# Editing a minibinder against a MarR family DNA-binding transcriptional regulator

Target sequence: MNETTVIGSTFEISQRILLMLNTLSDMQLDEHQIAAIDFISIYAADFNILDENLHGYGNYRFSEYPARKTLISNALKQLILCRYVTLAANSSGFTYAITDSGKAFIHKIHNNYAKEYAIAVKAVIGQFEGADFKDMYQEIIRIINLSTKEMTLNE

Starting binder: SVVEKAERLIEKAKENKDDKEKAIKALQELALILFNYIFDNGKKKKAYKTLSKMFDKLTEELEDYFFN

Predicted complex (target, then binder):
Amino acid sequence: MNETTVIGSTFEISQRILLMLNTLSDMQLDEHQIAAIDFISIYAADFNILDENLHGYGNYRFSEYPARKTLISNALKQLILCRYVTLAANSSGFTYAITDSGKAFIHKIHNNYAKEYAIAVKAVIGQFEGADFKDMYQEIIRIINLSTKEMTLNE
Amino acid sequence: SVVEKAERLIEKAKENKDDKEKAIKALQELALILFNYIFDNGKKKKAYKTLSKMFDKLTEELEDYFFN
């Protein structure tokens, strides 16, 4: 009975990334920034950014961050295949941006999850100006470590 | 049903592998149907797993075909 994993499918992650890049359409984000923004956004209450976690409070939700790297890469490949995302090479590596086709696709989406996720993404960027990966990563590690310590002490 | 629509779009994409534009269009239509179904209130978890796997498998096959 493990049909609903906290990590989700490549498709699910790809659609969240598309929502993120539409919300942050003026930014060029690399893979590491995308992974961090997504993780903080779906668990924004754990980071004291919003009142509730979009993805709930499962005991193993913090195991998701290390496991996301392959899924983020595969999700970006799906979005490029669909022509919703384009990749740019620059001095710091590859960055990703939404295309006009991707924006048109998101404009056809009318559901509460998409609205809540976009709200969370904006709140995360408000907390982490410039989407600075080092700042986000340090906070992710801090929260993961605090949660692991609390579980150990309560046992 | 959503599953029947998804199956037709998958067949359309596979039948049009030699016309990359038609295959990608079918993939885009499939993504739209699945987005609304999968992310709408979360109560459709069993069908969500099946449908998202169908999309992922199709994209892997198209990527292999287009780039290998």

All structures and outcomes here are computed predictions, not measurements.

## p.Glu21Arg and p.Asp56Glu

Binder Glu21, in helix 2, forms a salt bridge with target Arg83. Binder Asp56, in helix 3, hydrogen-bonds to target Gln78 and the Phe11 backbone. This variant is predicted to bind far worse, so the starting design remains the baseline. No reliable pose emerges. Charge repulsion at 21 or excess length at 56 could be responsible.

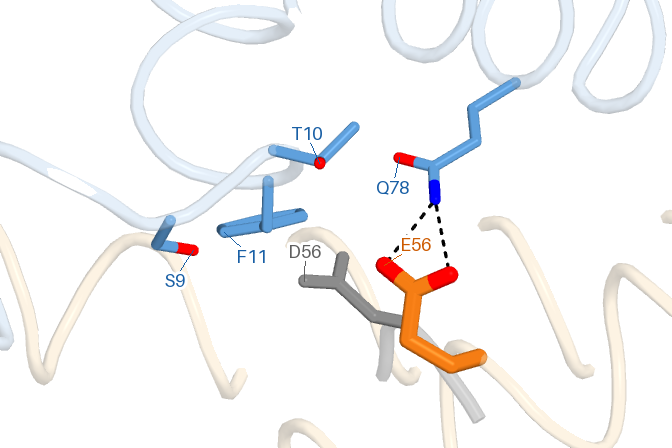
p.Asp56Glu near Thr10, Phe11 and Gln78, with the old side chain gray, the new one orange and target residues blue. Here and below, any dashes link polar atoms that lie close in one sampled model; the discussion ignores those that don't recur across predictions.

## p.Ala26Ile, p.Phe39Tyr and p.Phe55Tyr

Binder Ala26 has no steady target contact, Phe39 rests against target Glu12, Gln15 and Tyr113, and Phe55 against target Phe11 and Gln78. Together the edits likely favor complex formation, and all enter the baseline. Tyr39 meets target Asn111 and Tyr113, Tyr55 keeps the same partners, and Ile26 stays off the interface. Hydroxyl-bearing rings may suit these partly polar surroundings, though no edit is isolated.

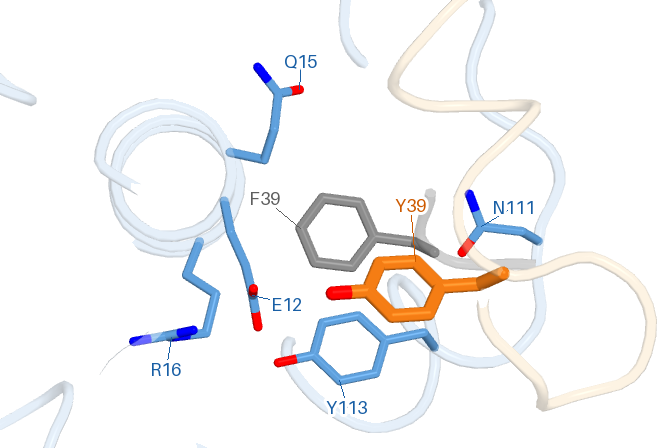
p.Phe39Tyr near target Glu12, Asn111 and Tyr113.

## p.Lys20Glu and p.Ser52Ile

Binder Lys20 sits near the like-charged target Arg83, and Ser52 touches target Phe11. Swapped into the baseline, the pair boosts predicted binding and is carried forward. Glu20 forms a salt bridge with Arg83, while Ile52 lies against target Phe11 and Glu12. Turning repulsion into attraction and adding nonpolar surface beside an aromatic ring could both help.

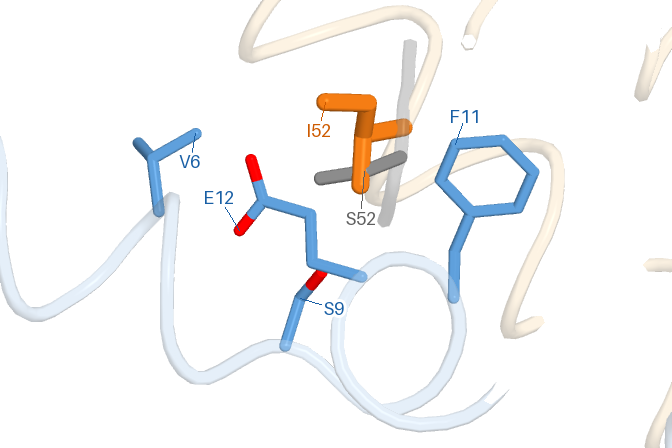
p.Ser52Ile near target Phe11 and Glu12.

## p.Glu20Asp, p.Leu32Lys and p.Leu34Ile

Binder Glu20 pairs with target Arg83, Leu32 contacts target Phe105 and Lys108, and Leu34 contacts target Phe11. Introduce these edits and predicted binding declines steeply, so they are dropped. The pose is too uncertain to interpret, although placing lysine beside Lys108 is a plausible liability.

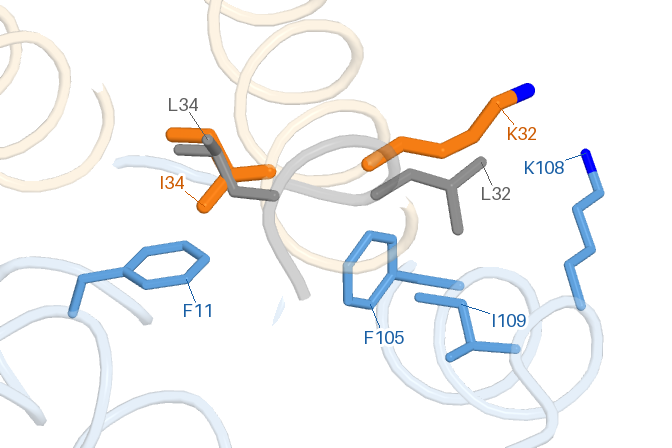
p.Leu32Lys and p.Leu34Ile near target Phe11, Phe105 and Lys108.

## p.Ala31Trp and p.Lys43Gln

Binder Ala31 touches target Phe105, while the loop residue Lys43 has no steady partner. This design is expected to bind far worse and is set aside. Gln43 remains free, but Trp31 reaches target Phe11, Gln15, Leu79 and Tyr84, among others. Meanwhile binder Leu27, Leu32 and Glu63 lose contacts, suggesting that the large ring disrupts the surrounding fit.

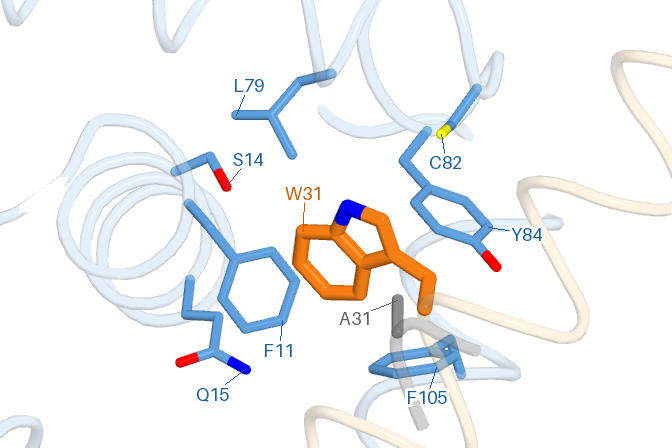
p.Ala31Trp among target Phe11, Gln15, Tyr84 and Phe105.

## p.Gln28Asn and p.Phe66Tyr

Binder Gln28 hydrogen-bonds to the target's Cys82 backbone and leans on its Tyr84. Binder Phe66 contacts target Leu81. The edits likely leave complex formation about the same, and the baseline stands. Asn28 keeps these contacts and adds a hydrogen bond to Tyr84, while Tyr66 still meets Leu81. Preserving the amide and the ring probably explains the tolerance.

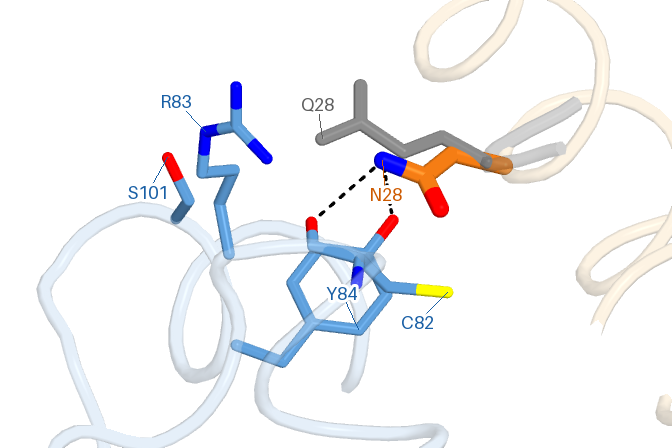
p.Gln28Asn near target Cys82 and Tyr84.

## p.Ile24Ser and p.Asp40Thr

Binder Ile24 covers target Cys82 and Arg83, and Asp40 touches target Asn111. These changes severely impair predicted binding and are discarded. Ser24 retains only Arg83, Thr40 loses its contact, and binder Glu20 loses its salt bridge. Isoleucine's nonpolar bulk may help seat this end of helix 2.

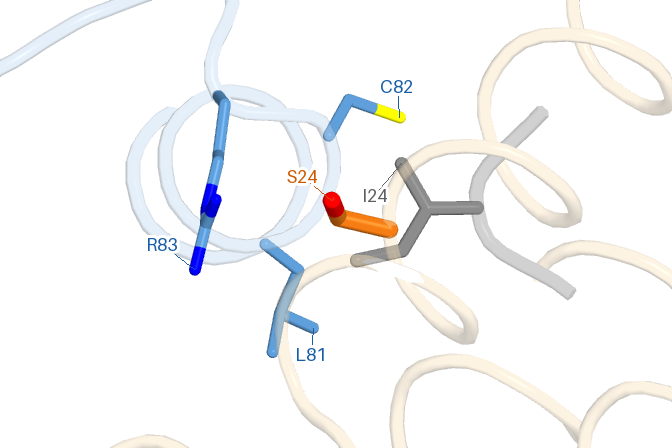
p.Ile24Ser near target Cys82 and Arg83.

## p.Asn36Gln and p.Asp40Leu

Binder Asn36 hydrogen-bonds to the backbone of target Lys108 and His110, with Asp40 beside target Asn111. Making both edits brings a decline in predicted binding, so neither is kept. Gln36 only grazes this stretch, and Leu40 has no steady contact. The longer amide probably misses the geometry those backbone bonds require.

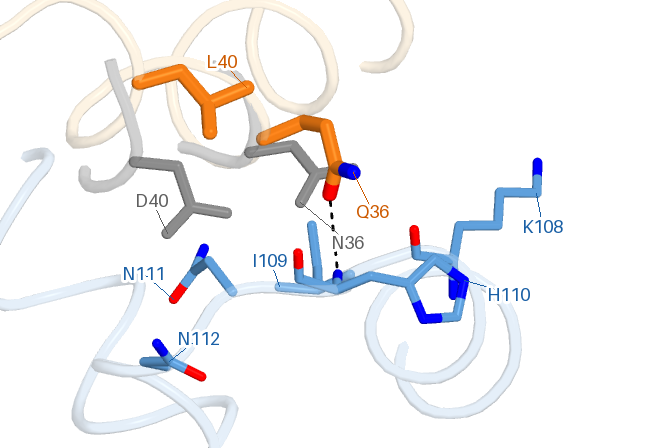
p.Asn36Gln and p.Asp40Leu beside target Lys108, His110 and Asn111.

## p.Gln28Asn, p.Lys49Arg and p.Phe67Leu

Binder Gln28 engages target Cys82 and Tyr84, Lys49 has no steady partner in the baseline, and Phe67 contacts target Leu81. The variant is predicted to bind worse and is dropped. Asn28 behaves as before, Arg49 is free and Leu67 still reaches Leu81, but binder Leu27 loses target Leu81 and Cys82. Since Asn28 was tolerated earlier, suspicion falls on the other edits or the combination.

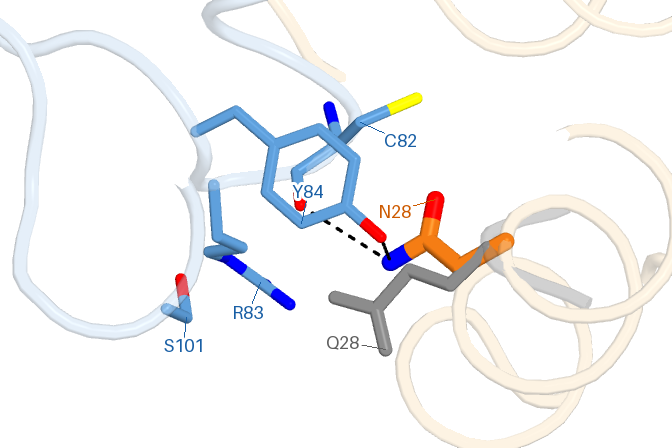
p.Gln28Asn beside target Cys82, Arg83 and Tyr84.

## p.Ala13Ile and p.Leu32Ile

Binder Ala13, in helix 1, is off the interface, while Leu32 spans target Phe105 and Lys108. These edits likely disfavor complex formation and are not retained. Ile13 makes no steady target contact, and Ile32 keeps only Phe105. Branching nearer the backbone may limit its reach, though Ile13 could also disturb the binder's fold.

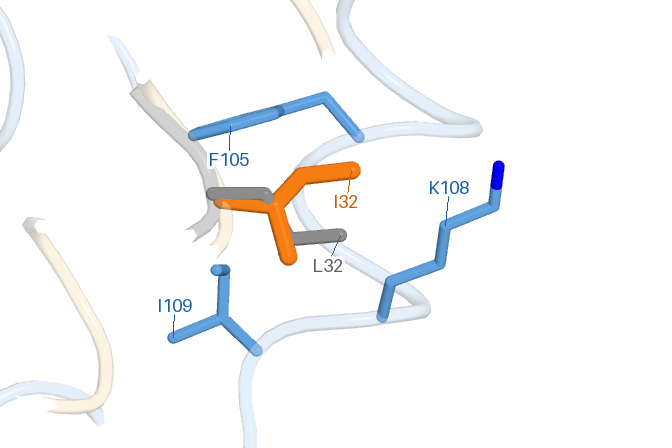
p.Leu32Ile near target Phe105 and Lys108.

## p.Gln28Leu and p.Lys49Ile

Binder Gln28 hydrogen-bonds to the target's Cys82 backbone, and Lys49 is unengaged. Placed in the baseline, the pair sharply impairs predicted binding and is discarded. Ile49 stays free, while Leu28 contacts target Tyr84 and Phe105 but cannot supply the hydrogen bond. The pose shifts and binder Glu20 loses its salt bridge, suggesting that the amide helps position the helix.

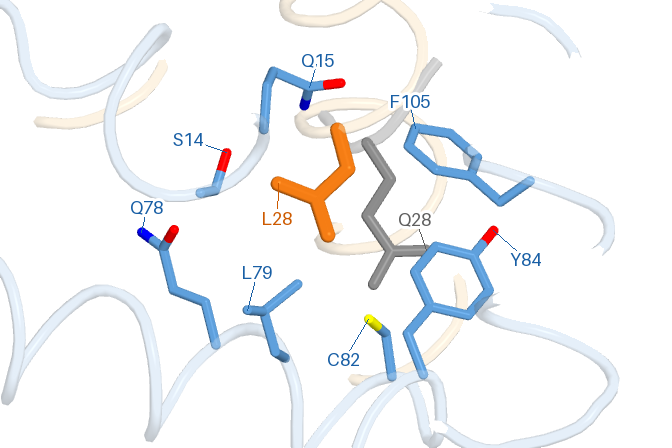
p.Gln28Leu near target Cys82, Tyr84 and Phe105, with the old binder laid onto the new pose.

## p.Asp40Gly and p.Lys44Asn

Binder Asp40 touches target Asn111, and the loop residue Lys44 has no steady partner. Introduce both edits and predicted binding hardly shifts, leaving the baseline in place. Gly40 just brushes Asn111, and Asn44 stays free. The aspartate side chain therefore seems dispensable.

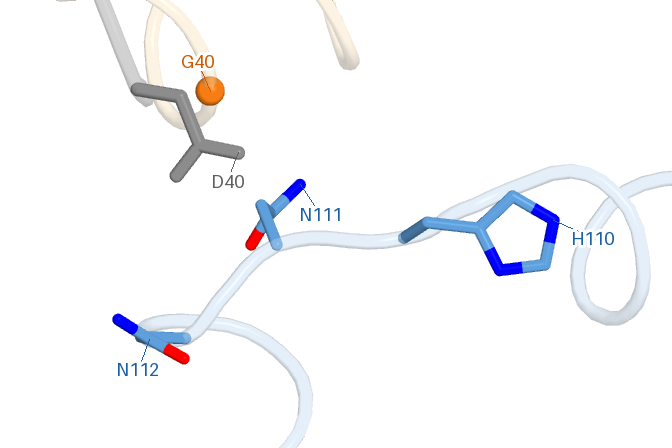
p.Asp40Gly near target His110, Asn111 and Asn112.

## p.Leu32Asn and p.Phe35Leu

Binder Leu32 contacts target Phe105 and Lys108. Binder Phe35 nestles among target Phe11, Gln15, Leu19 and Ile109, its backbone hydrogen-bonding to target Asn111. This design is expected to bind far worse and is dropped. Asn32 gains a hydrogen bond to Lys108, but Leu35 meets only Phe105, Lys108 and Ile109, and binder Tyr39 loses target Tyr113. Leucine seems too small to span the site.

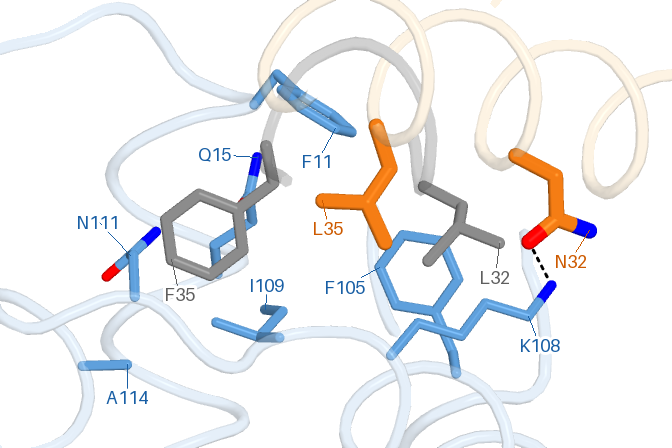
p.Phe35Leu and p.Leu32Asn near target Phe11, Phe105, Lys108 and Ile109.

## p.Asp40Phe and p.Tyr55Phe

Binder Asp40 borders target Asn111, and Tyr55 lies against target Phe11 and Gln78. The pair likely disfavors complex formation strongly and is set aside. Phe40 has no steady contact, while Phe55 keeps both partners, so contacts explain little. Given that Gly40 was tolerated, added bulk at 40 or the missing hydroxyl at 55 may matter.

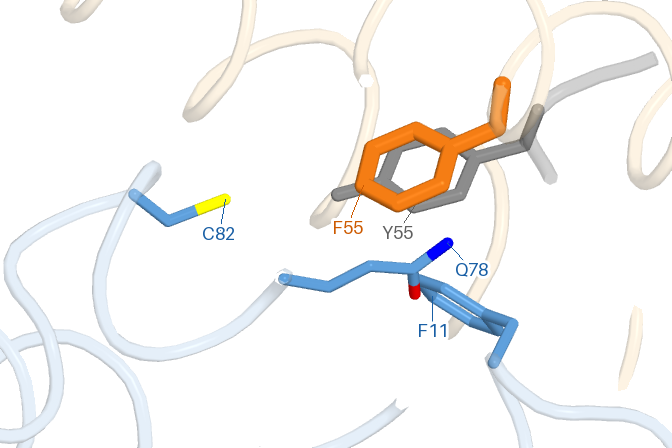
p.Tyr55Phe near target Phe11 and Gln78.

## p.Phe35Leu and p.Glu63Gly

Binder Phe35 bridges target Phe11, Gln15, Leu19 and Ile109. Binder Glu63 contacts target Lys77 and Leu81 and hydrogen-bonds to the Gln78 backbone. Applied to the baseline, these changes impair predicted binding and are not kept. Leu35 touches only target Phe105 and Ile109, and Gly63 scarcely reaches Leu81. Either loss could contribute, and glycine may also destabilize helix 3.

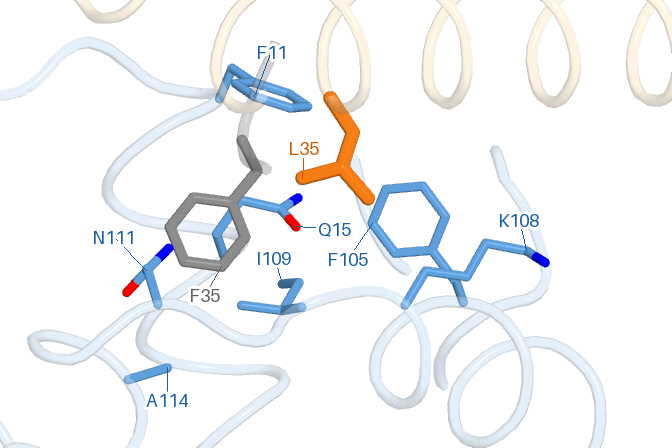
p.Phe35Leu near target Phe11, Gln15, Phe105 and Ile109.

## p.Phe35Trp and p.Asp56Val

Binder Phe35 occupies the site beside target Leu19 and Ile109, while Asp56 hydrogen-bonds to target Gln78 and the backbone of Thr10 and Phe11. These edits bring a large decline in predicted binding and are discarded. Trp35 keeps the packing and adds target Phe105 and Ile106, but loses the bond to Asn111. Val56 makes only glancing contact. Losing the aspartate's hydrogen bonds is a likely cause, though tryptophan may also crowd its site.

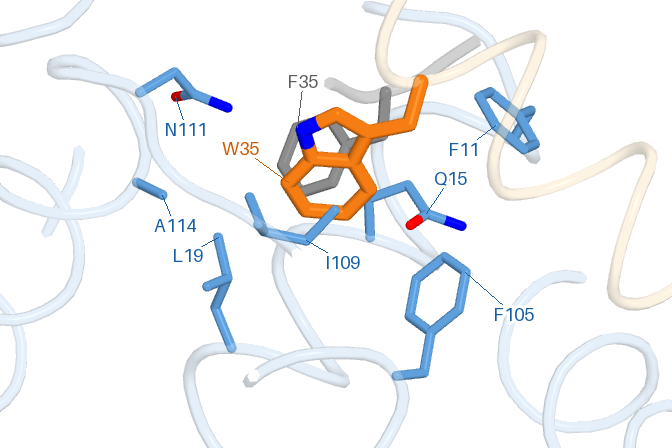
p.Phe35Trp among target Phe11, Leu19, Phe105 and Ile109.

## p.Phe35Leu, p.Asp56Tyr and p.Glu63Ser

Binder Phe35 reaches target Phe11 and Leu19, Asp56 links target Thr10, Phe11 and Gln78, and Glu63 contacts target Lys77, Gln78 and Leu81. The variant is predicted to bind far worse, so the baseline stays. The pose shifts, Leu35 again loses Phe11 and Leu19, and Ser63 only skims Leu81. Tyr56 keeps the backbone bonds, but both it and binder Thr59 lose hydrogen bonds to Gln78. The larger ring may displace helix 3.

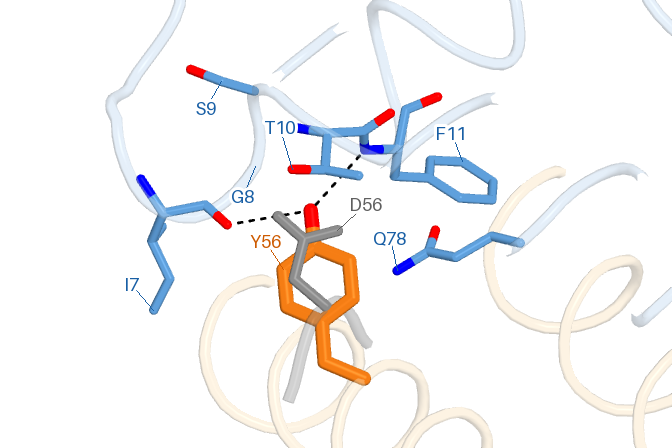
p.Asp56Tyr near target Thr10, Phe11 and Gln78.

## What this target wants from a binder

The best design carries p.Lys20Glu, p.Ala26Ile, p.Phe39Tyr, p.Ser52Ile and p.Phe55Tyr. It has a confidently modelled interface and is predicted to bind better than the start.

Final binder: SVVEKAERLIEKAKENKDDEEKAIKILQELALILFNYIYDNGKKKKAYKTLIKMYDKLTEELEDYFFN

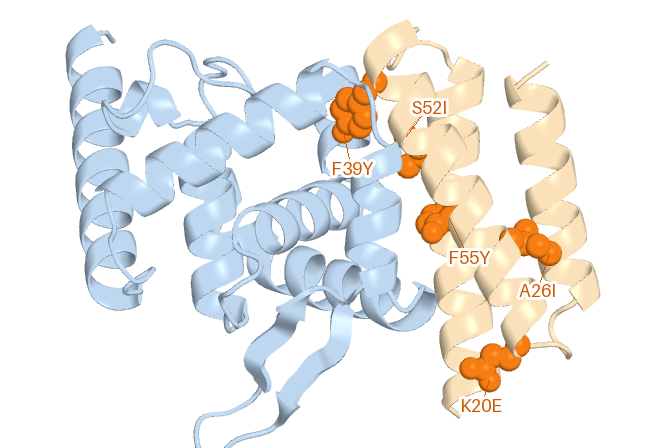
The final complex, with the target pale blue, the binder pale orange and side chains that differ from the start as orange spheres.

Binder helices 2 and 3 carry the interface. Because edits came in groups, individual preferences remain inferences. The predictions favor nonpolar side chains at 24 and 27 against target Cys82, a small residue at 31 and leucine at 32 against target Phe105, and Leu34, Phe35, Ile52 and Tyr55 around target Phe11. Tyrosine suits 39, beside target Tyr113, and aromatic rings suit 66 and 67, beside target Leu81.

Among polar contacts, they favor glutamates at 20 and 21 facing target Arg83, an amide at 28, and Asn36 against the target backbone. Asp56, Thr59 and Glu63 hold target Gln78.

The predictions argue against positive charge near target Arg83 or Lys108, bulk at binder positions 31 and 40, shrinking 24, 35 or 63, and replacing Asp56. Extra contacts appear to offer little when they disturb the existing fit.